Engineer: What surface does the binder cover on this PUL domain-containing protein from fabids?

Analyst: A mostly helical face, with hydrophobic side chains bordered by acidic and other polar ones. All structures and binding effects here are computed predictions, not laboratory measurements.

Engineer: The target sequence is: MQDYAVLLIEKKDQEDQSQVLSAALVIVEEEILEVDSEFHVLVAIGSLMLDGLVRKIALDLDVEDIAKAAKASKDAKIAEVGVDIELLTKQS

The starting design, a 74-residue minibinder, is: SYEVIPATPEELEVMKKDLLYLTSELLKEKARKEANQEKMRILIEKKATLLRIIVPNMFPGNFQRFMAMRAARQ

A model of the two together, with the target as the first chain:
Amino acid sequence: MQDYAVLLIEKKDQEDQSQVLSAALVIVEEEILEVDSEFHVLVAIGSLMLDGLVRKIALDLDVEDIAKAAKASKDAKIAEVGVDIELLTKQS
Amino acid sequence: SYEVIPATPEELEVMKKDLLYLTSELLKEKARKEANQEKMRILIEKKATLLRIIVPNMFPGNFQRFMAMRAARQ
Repeated sequence: MQDYAVLLIEKKDQEDQSQVLSAALVIVEEEILEVDSEFHVLVAIGSLMLDGLVRKIALDLDVEDIAKAAKASKDAKIAEVGVDIELLTKQS
Repeated sequence: SYEVIPATPEELEVMKKDLLYLTSELLKEKARKEANQEKMRILIEKKATLLRIIVPNMFPGNFQRFMAMRAARQ
């Protein structure tokens, strides 16, 4: 029972990360997203990409295009986090 | 520095449910091609707020490692 409960928690954590990543990707390039909100969404995406499985999912969902757009931003914090996300896309 | 807004495990479960609901509602509005700009703006900003709270609290290890990576690059 204890081992089954631990396995279910681990599966839930993997599902949670994927769901949250997908939710973040749905809005990150919306023109009407406020600049401060865009920064926080990009930090969320980058944080989730520290997990190797989640990073592969983000790559399949074209996160490289998101990083490129962020790097071109006039907002310095957004451009910086765009570079950070780009670095994660090049690991392995 | 990045300010983490704390949330309890119970609050995080509610916030995650809200995030998924808002995502579903946003996709419905986009698919209708009748999107109201103000309705979409409200949904998008609510989702961004939830993401800001959820990720550092639900996945603190990955968040802290990402923020450390950012700090080291500066």

In the first trial, is complex formation favoured or disfavoured by changing the binder's Arg52 to Leu and Phe59 to Tyr?

Analyst: Strongly disfavoured, in the prediction. Arg52, in helix 2, hydrogen-bonds to the target's His40, which leucine's side chain cannot do. Phe59, in a loop, rests against the target's Asp16, Gln17 and Leu48, where tyrosine adds a hydroxyl to accommodate. The variant has no reliable placement, and either change could be responsible.

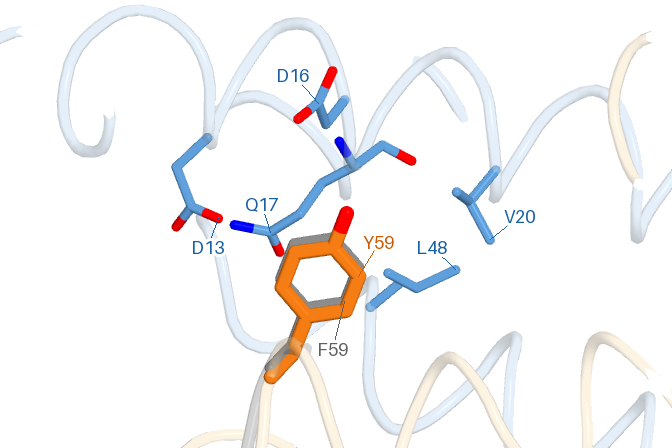
Phe59 to Tyr, with the old side chain gray, the new one orange, and target residues including Asp16, Gln17 and Leu48 blue. The close-ups each come from a single predicted structure, whose polar contacts are dashed; the discussion ignores those that don't recur across predictions.

Engineer: Claim: Val55 to Trp with Phe63 to Leu improves on the starting design. Agree or disagree?

Analyst: Disagree; predicted binding is worse. Val55, in helix 2, meets the target's Ala44 and Leu48, while Phe63, in helix 3, covers its Val43 and Ser47. Tryptophan may crowd one spot or leucine underfill the other, but the variant's position is too uncertain to tell.

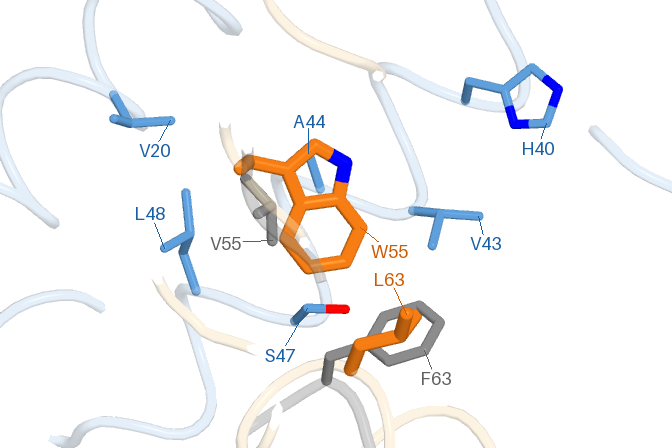
Val55 to Trp and Phe63 to Leu, near the target's Val43, Ala44, Ser47 and Leu48.

Engineer: Does Phe59 to Lys with Phe66 to Leu lose or gain affinity?

Analyst: It gains a great deal of predicted affinity, and both changes carry forward. Lys59 hydrogen-bonds to the target's Gln17, giving up Asp16 and Leu48. In helix 3, Phe66 spreads from the target's Val43 across to Leu88, whereas Leu66 keeps only Gly46 and Leu50. The binder's Lys30 gains a salt bridge to the target's Glu31, while its Tyr2 leaves the target's Phe39 and His40. Smaller leucine may let the helix settle better, but the contacts don't clearly explain the gain, and neither change is isolated.

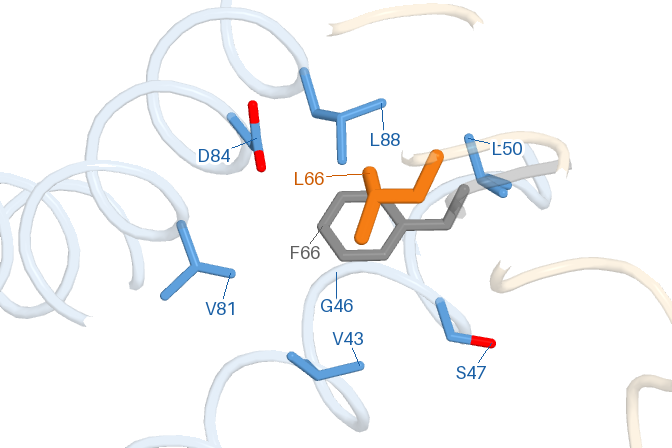
Phe66 to Leu, near the target's Val43, Gly46, Leu50 and Leu88.

Engineer: What do Tyr2 to Trp and Asn62 to Pro do to binding?

Analyst: They weaken predicted binding sharply relative to the best design so far. Tyr2, in the opening loop, touches the target's Val43. Asn62, in helix 3, hydrogen-bonds to the target's Ser47 backbone and lies against Leu50. Proline cannot donate that bond and may distort the helix, while tryptophan adds bulk. No dependable arrangement emerges to test either idea.

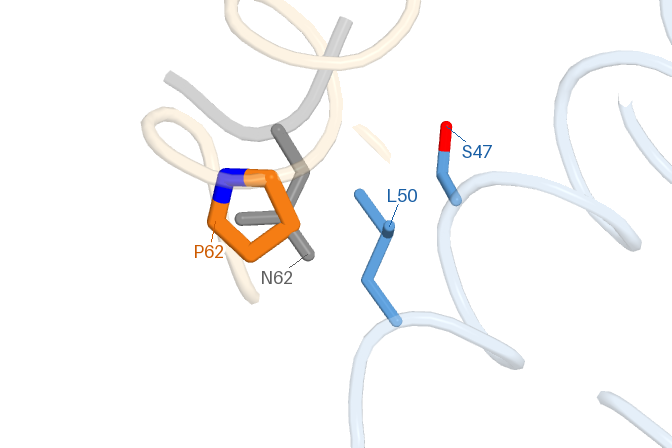
Asn62 to Pro, beside the target's Ser47 and Leu50.

Engineer: Do Met40 to Gln and Lys47 to Glu favour the complex?

Analyst: They are predicted to disfavour it strongly. Both sit in helix 2. Met40 only grazes the target's Glu31, but Lys47 lies along its Ala23 and Ile27 and hydrogen-bonds to the Ala23 backbone. A negative charge may suit this acidic target poorly, though the variant's placement is unresolved.

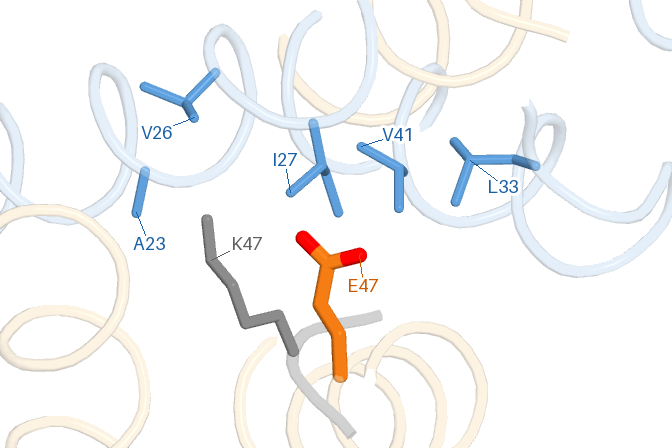
Lys47 to Glu, laid onto the earlier design's pose, near the target's Ala23, Val26 and Ile27.

Engineer: Claim: Glu13 to Met with Val55 to Phe binds better. Agree?

Analyst: No; it is predicted to bind far worse, with no clear placement. Glu13, in helix 1, forms a salt bridge with the target's Lys12 that methionine cannot keep, though it also sits near the like-charged Asp16. Both aromatic replacements for Val55 accompany losses, suggesting limited room by the target's Ala44 and Leu48.

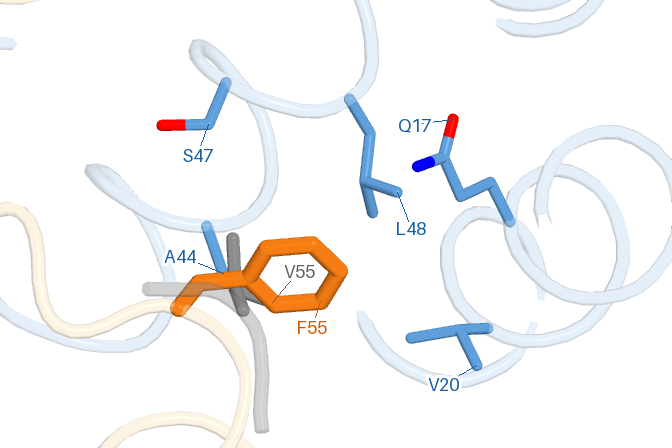
Val55 to Phe, near the target's Val20, Ala44 and Leu48.

Engineer: Is affinity lost or gained with Arg52 to Lys and Asn62 to Gln?

Analyst: Much predicted affinity is lost, and the binding geometry becomes uncertain. Lysine keeps the charge but lacks arginine's flat, branched tip, while glutamine keeps the amide but extends it. The hydrogen bonds to the target's His40 and Ser47 may need a particular reach and shape.

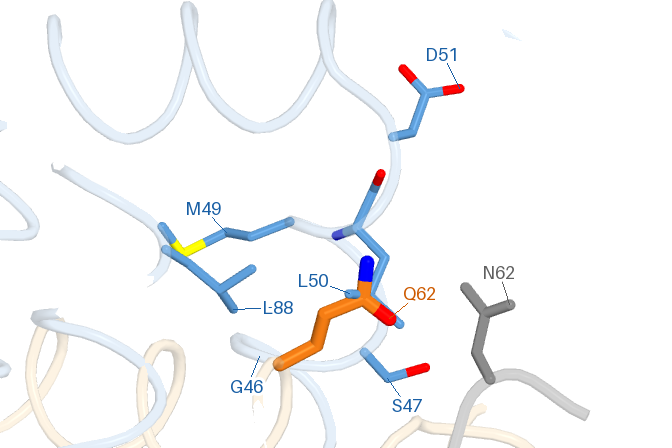
Asn62 to Gln, laid onto the earlier design's pose, near the target's Ser47, Leu50 and Asp51.

Engineer: What is the effect of Glu13 to Ala and Ala48 to Ile?

Analyst: Modelled binding weakens greatly. Alanine cannot pair with the target's Lys12. Ala48, in helix 2, just brushes the target's Ile27, Ser37 and Val41, and that gap may be too tight for branched isoleucine. Without a trustworthy structure, this remains an inference.

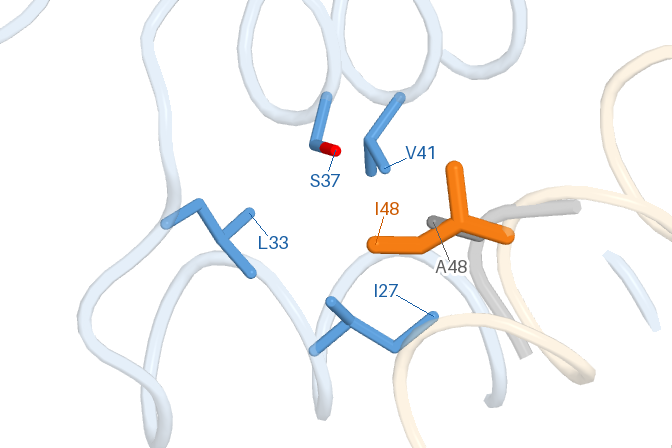
Ala48 to Ile, among the target's Ile27, Leu33, Ser37 and Val41.

Engineer: Is the complex favoured by Leu20 to Asn and Asn62 to His?

Analyst: It is heavily disfavoured in the prediction, with no settled orientation. Leu20, in helix 1, leans on the target's Gln19; asparagine is more polar and less suited to a helix. Histidine's ring may not reproduce Asn62's bond to the target's Ser47. Every Asn62 replacement so far fares poorly, though always alongside another change.

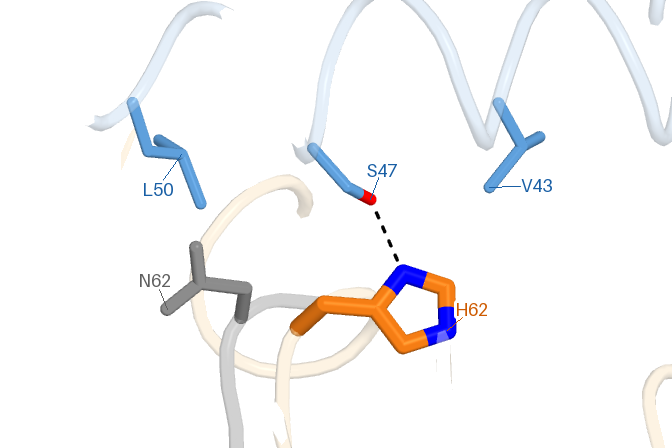
Asn62 to His, near the target's Val43, Ser47 and Leu50.

Engineer: Claim: Leu19 to Ala with Ala48 to Phe makes a better binder. Agree?

Analyst: Disagree; predicted binding is far worse, and the placement is doubtful. Leu19, in helix 1, covers the target's Val20 and Ala23, which alanine would probably leave exposed. Phenylalanine, like isoleucine, may be too large for position 48.

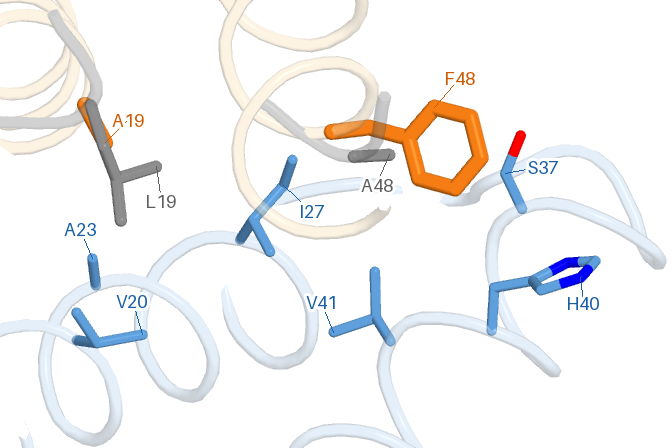
Ala48 to Phe and Leu19 to Ala, near the target's Val20, Ala23, Ser37 and Val41.

Engineer: Does Lys30 to Leu with Lys47 to Tyr gain or lose affinity?

Analyst: It loses heavily, by the prediction. Lys30, in helix 1, forms salt bridges with the target's Glu30 and Glu31; leucine merely skims Glu30. Tyr47 keeps contact with the target's Ala23 and Ile27 but drops the backbone hydrogen bond. Losing positive charge beside those glutamates plausibly contributes, though the changes aren't separated.

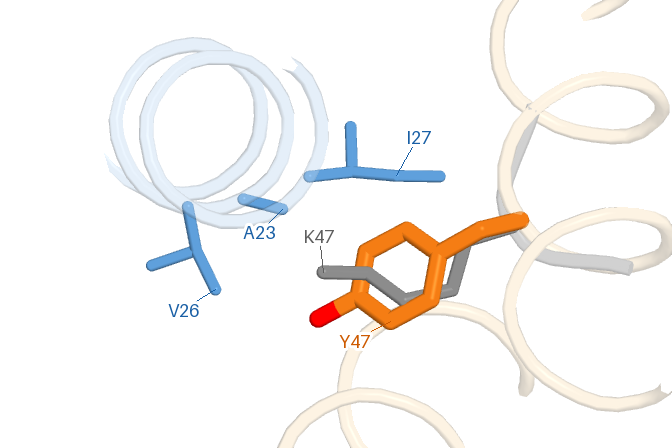
Lys47 to Tyr, beside the target's Ala23, Val26 and Ile27.

Engineer: What do Lys16 to Phe and Lys59 to Phe do?

Analyst: They strengthen predicted binding, and both carry forward. In helix 1, Lys16 pairs with the target's Asp16 but sits near its like-charged Lys12. Phe16 trades both for contact with Asp16, Gln19 and Val20. The restored Phe59 gives up lysine's hydrogen bond and spans the target's Asp13, Asp16, Gln17, Val20 and Leu48. The rings may jointly bury the patch around Val20. The binder's Tyr2 also regains the target's Phe39 and His40, while its Glu13 loses the bridge to the target's Lys12.

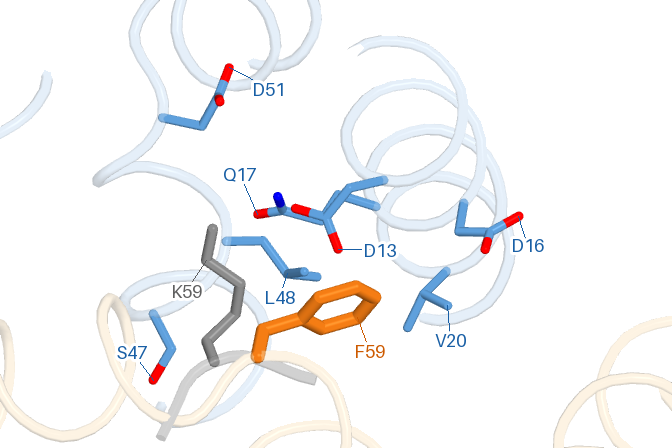
Lys59 to Phe, near the target's Asp13, Asp16, Gln17, Val20 and Leu48.

Engineer: Do Ile44 to Ser and Arg73 to Tyr favour or disfavour formation?

Analyst: They disfavour it, as modelled against the best design so far. Ile44, in helix 2, nestles among the target's Ile27, Glu30, Ile32 and Leu33; small, polar serine keeps only the isoleucines. Arg73, in helix 3, salt-bridges the target's Asp84 and hydrogen-bonds to its Glu80 backbone, whereas tyrosine rests on Leu87 instead. Either loss could matter.

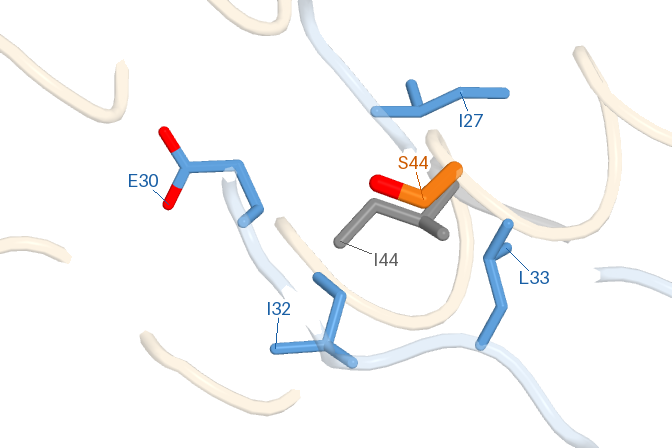
Ile44 to Ser, among the target's Ile27, Glu30, Ile32 and Leu33.

Engineer: Claim: Leu20 to Met with Glu45 to Met binds better. Agree?

Analyst: Disagree; predicted binding is about equal, so neither is kept. Met20 preserves the contact with the target's Gln19. Glu45, in helix 2, hydrogen-bonds to the target's Ser37 and Glu34 backbone, while Met45 makes no lasting contact. Relief from repulsion with Glu34 may offset the lost bonds.

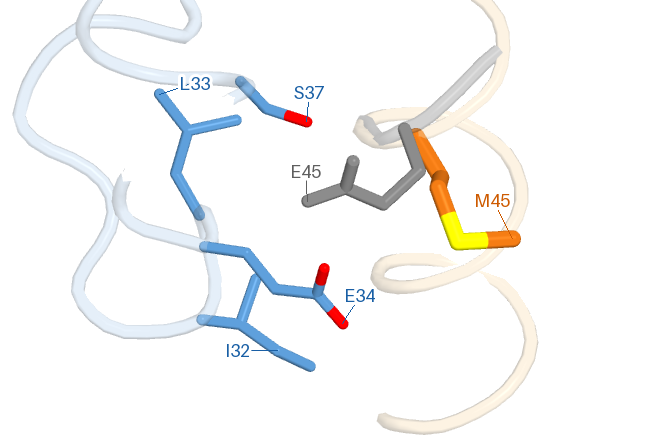
Glu45 to Met, near the target's Leu33, Glu34 and Ser37.

Engineer: Is there an affinity gain or loss from Phe63 to Asp and Arg73 to His?

Analyst: A large predicted loss. Asp63 abandons the target's Val43 and hardly reaches Ser47, putting a charge where a hydrophobic ring sat. His73, like tyrosine, moves to the target's Leu87 and loses the Asp84 salt bridge. New bridges from the binder's Lys30 and Arg41 apparently don't compensate.

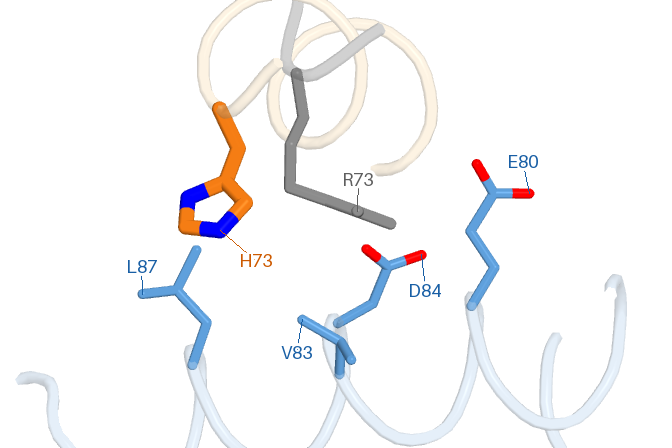
Arg73 to His, near the target's Glu80, Val83, Asp84 and Leu87.

Engineer: What happens to binding with Tyr2 to Phe and Leu20 to Met?

Analyst: Predicted binding holds steady, and neither is adopted. Phe2 keeps the target's Phe39, His40 and Val43 but loses the hydrogen bond to His40, which therefore seems dispensable. Met20 again meets the target's Gln19.

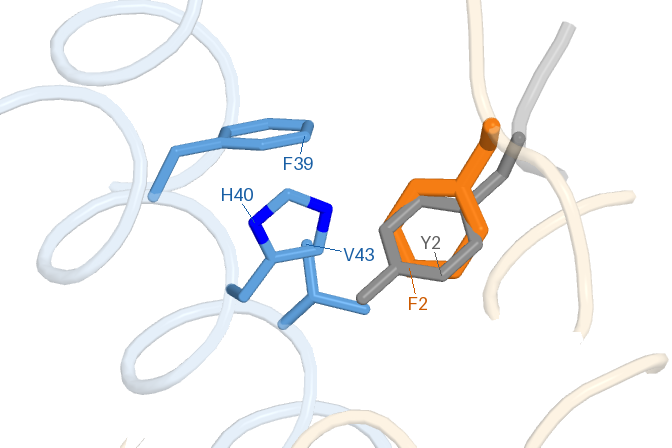
Tyr2 to Phe, beside the target's Phe39, His40 and Val43.

Engineer: Is formation favoured or disfavoured by Tyr2 to Glu and Lys47 to Ile?

Analyst: Neither; the prediction is about unchanged, and they aren't kept. Glu2 retains only the target's Phe39, and Ile47 only its Ile27. The binder's Thr23 and Leu27 pick up the target's Ala23 and Val26, perhaps compensating. Lys47's charge and hydrogen bond thus appear nonessential, so their loss alone doesn't explain the earlier setbacks.

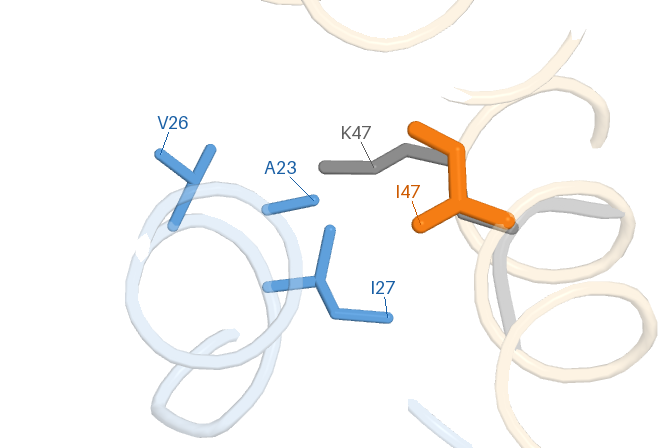
Lys47 to Ile, beside the target's Ala23, Val26 and Ile27.

Engineer: Which design is best overall?

Analyst: The one from trial 12, predicted to bind far better than the start, with a confidently modelled interface. Position 59 is back to phenylalanine, so the net changes are Lys16 to Phe and Phe66 to Leu.

Its sequence is: SYEVIPATPEELEVMFKDLLYLTSELLKEKARKEANQEKMRILIEKKATLLRIIVPNMFPGNFQRLMAMRAARQ

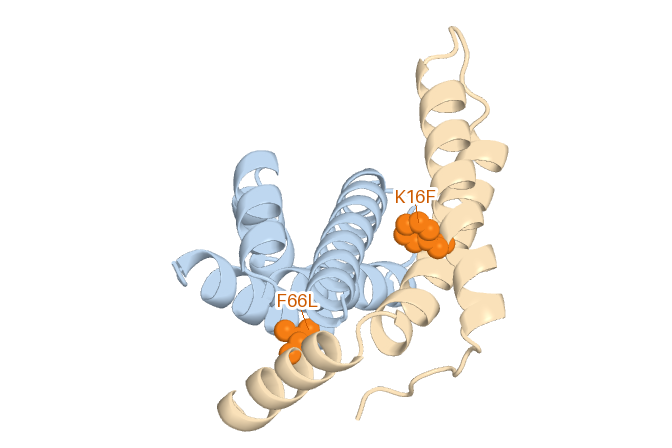
The whole final complex, with the target pale blue, the binder pale orange, and side chains differing from the start as orange spheres.

Engineer: What does this target want from a binder?

Analyst: Paired changes make single positions tentative, but the predictions favor hydrophobic cover of the right size. That means Phe16, Leu19 and Phe59 around the target's Val20, Ile44 by its Ile27 and Leu33, Phe63 on its Val43, and Leu66 by its Gly46 and Leu50. The binder's Ala48 and Val55 appear best kept small.

Among polar residues, the predictions favor Arg52 at the target's His40, Asn62 near its Leu50, and positive charges facing its acids: Lys30 at Glu30, and Arg70 and Arg73 at Asp84. Binder positions 2, 20, 45 and 47 tolerate some substitutions. The things to avoid are bulk at 48 and 55, acids at 47 and 63, shrinking 19 or 44, and replacing Lys30, Arg52, Asn62 or Arg73.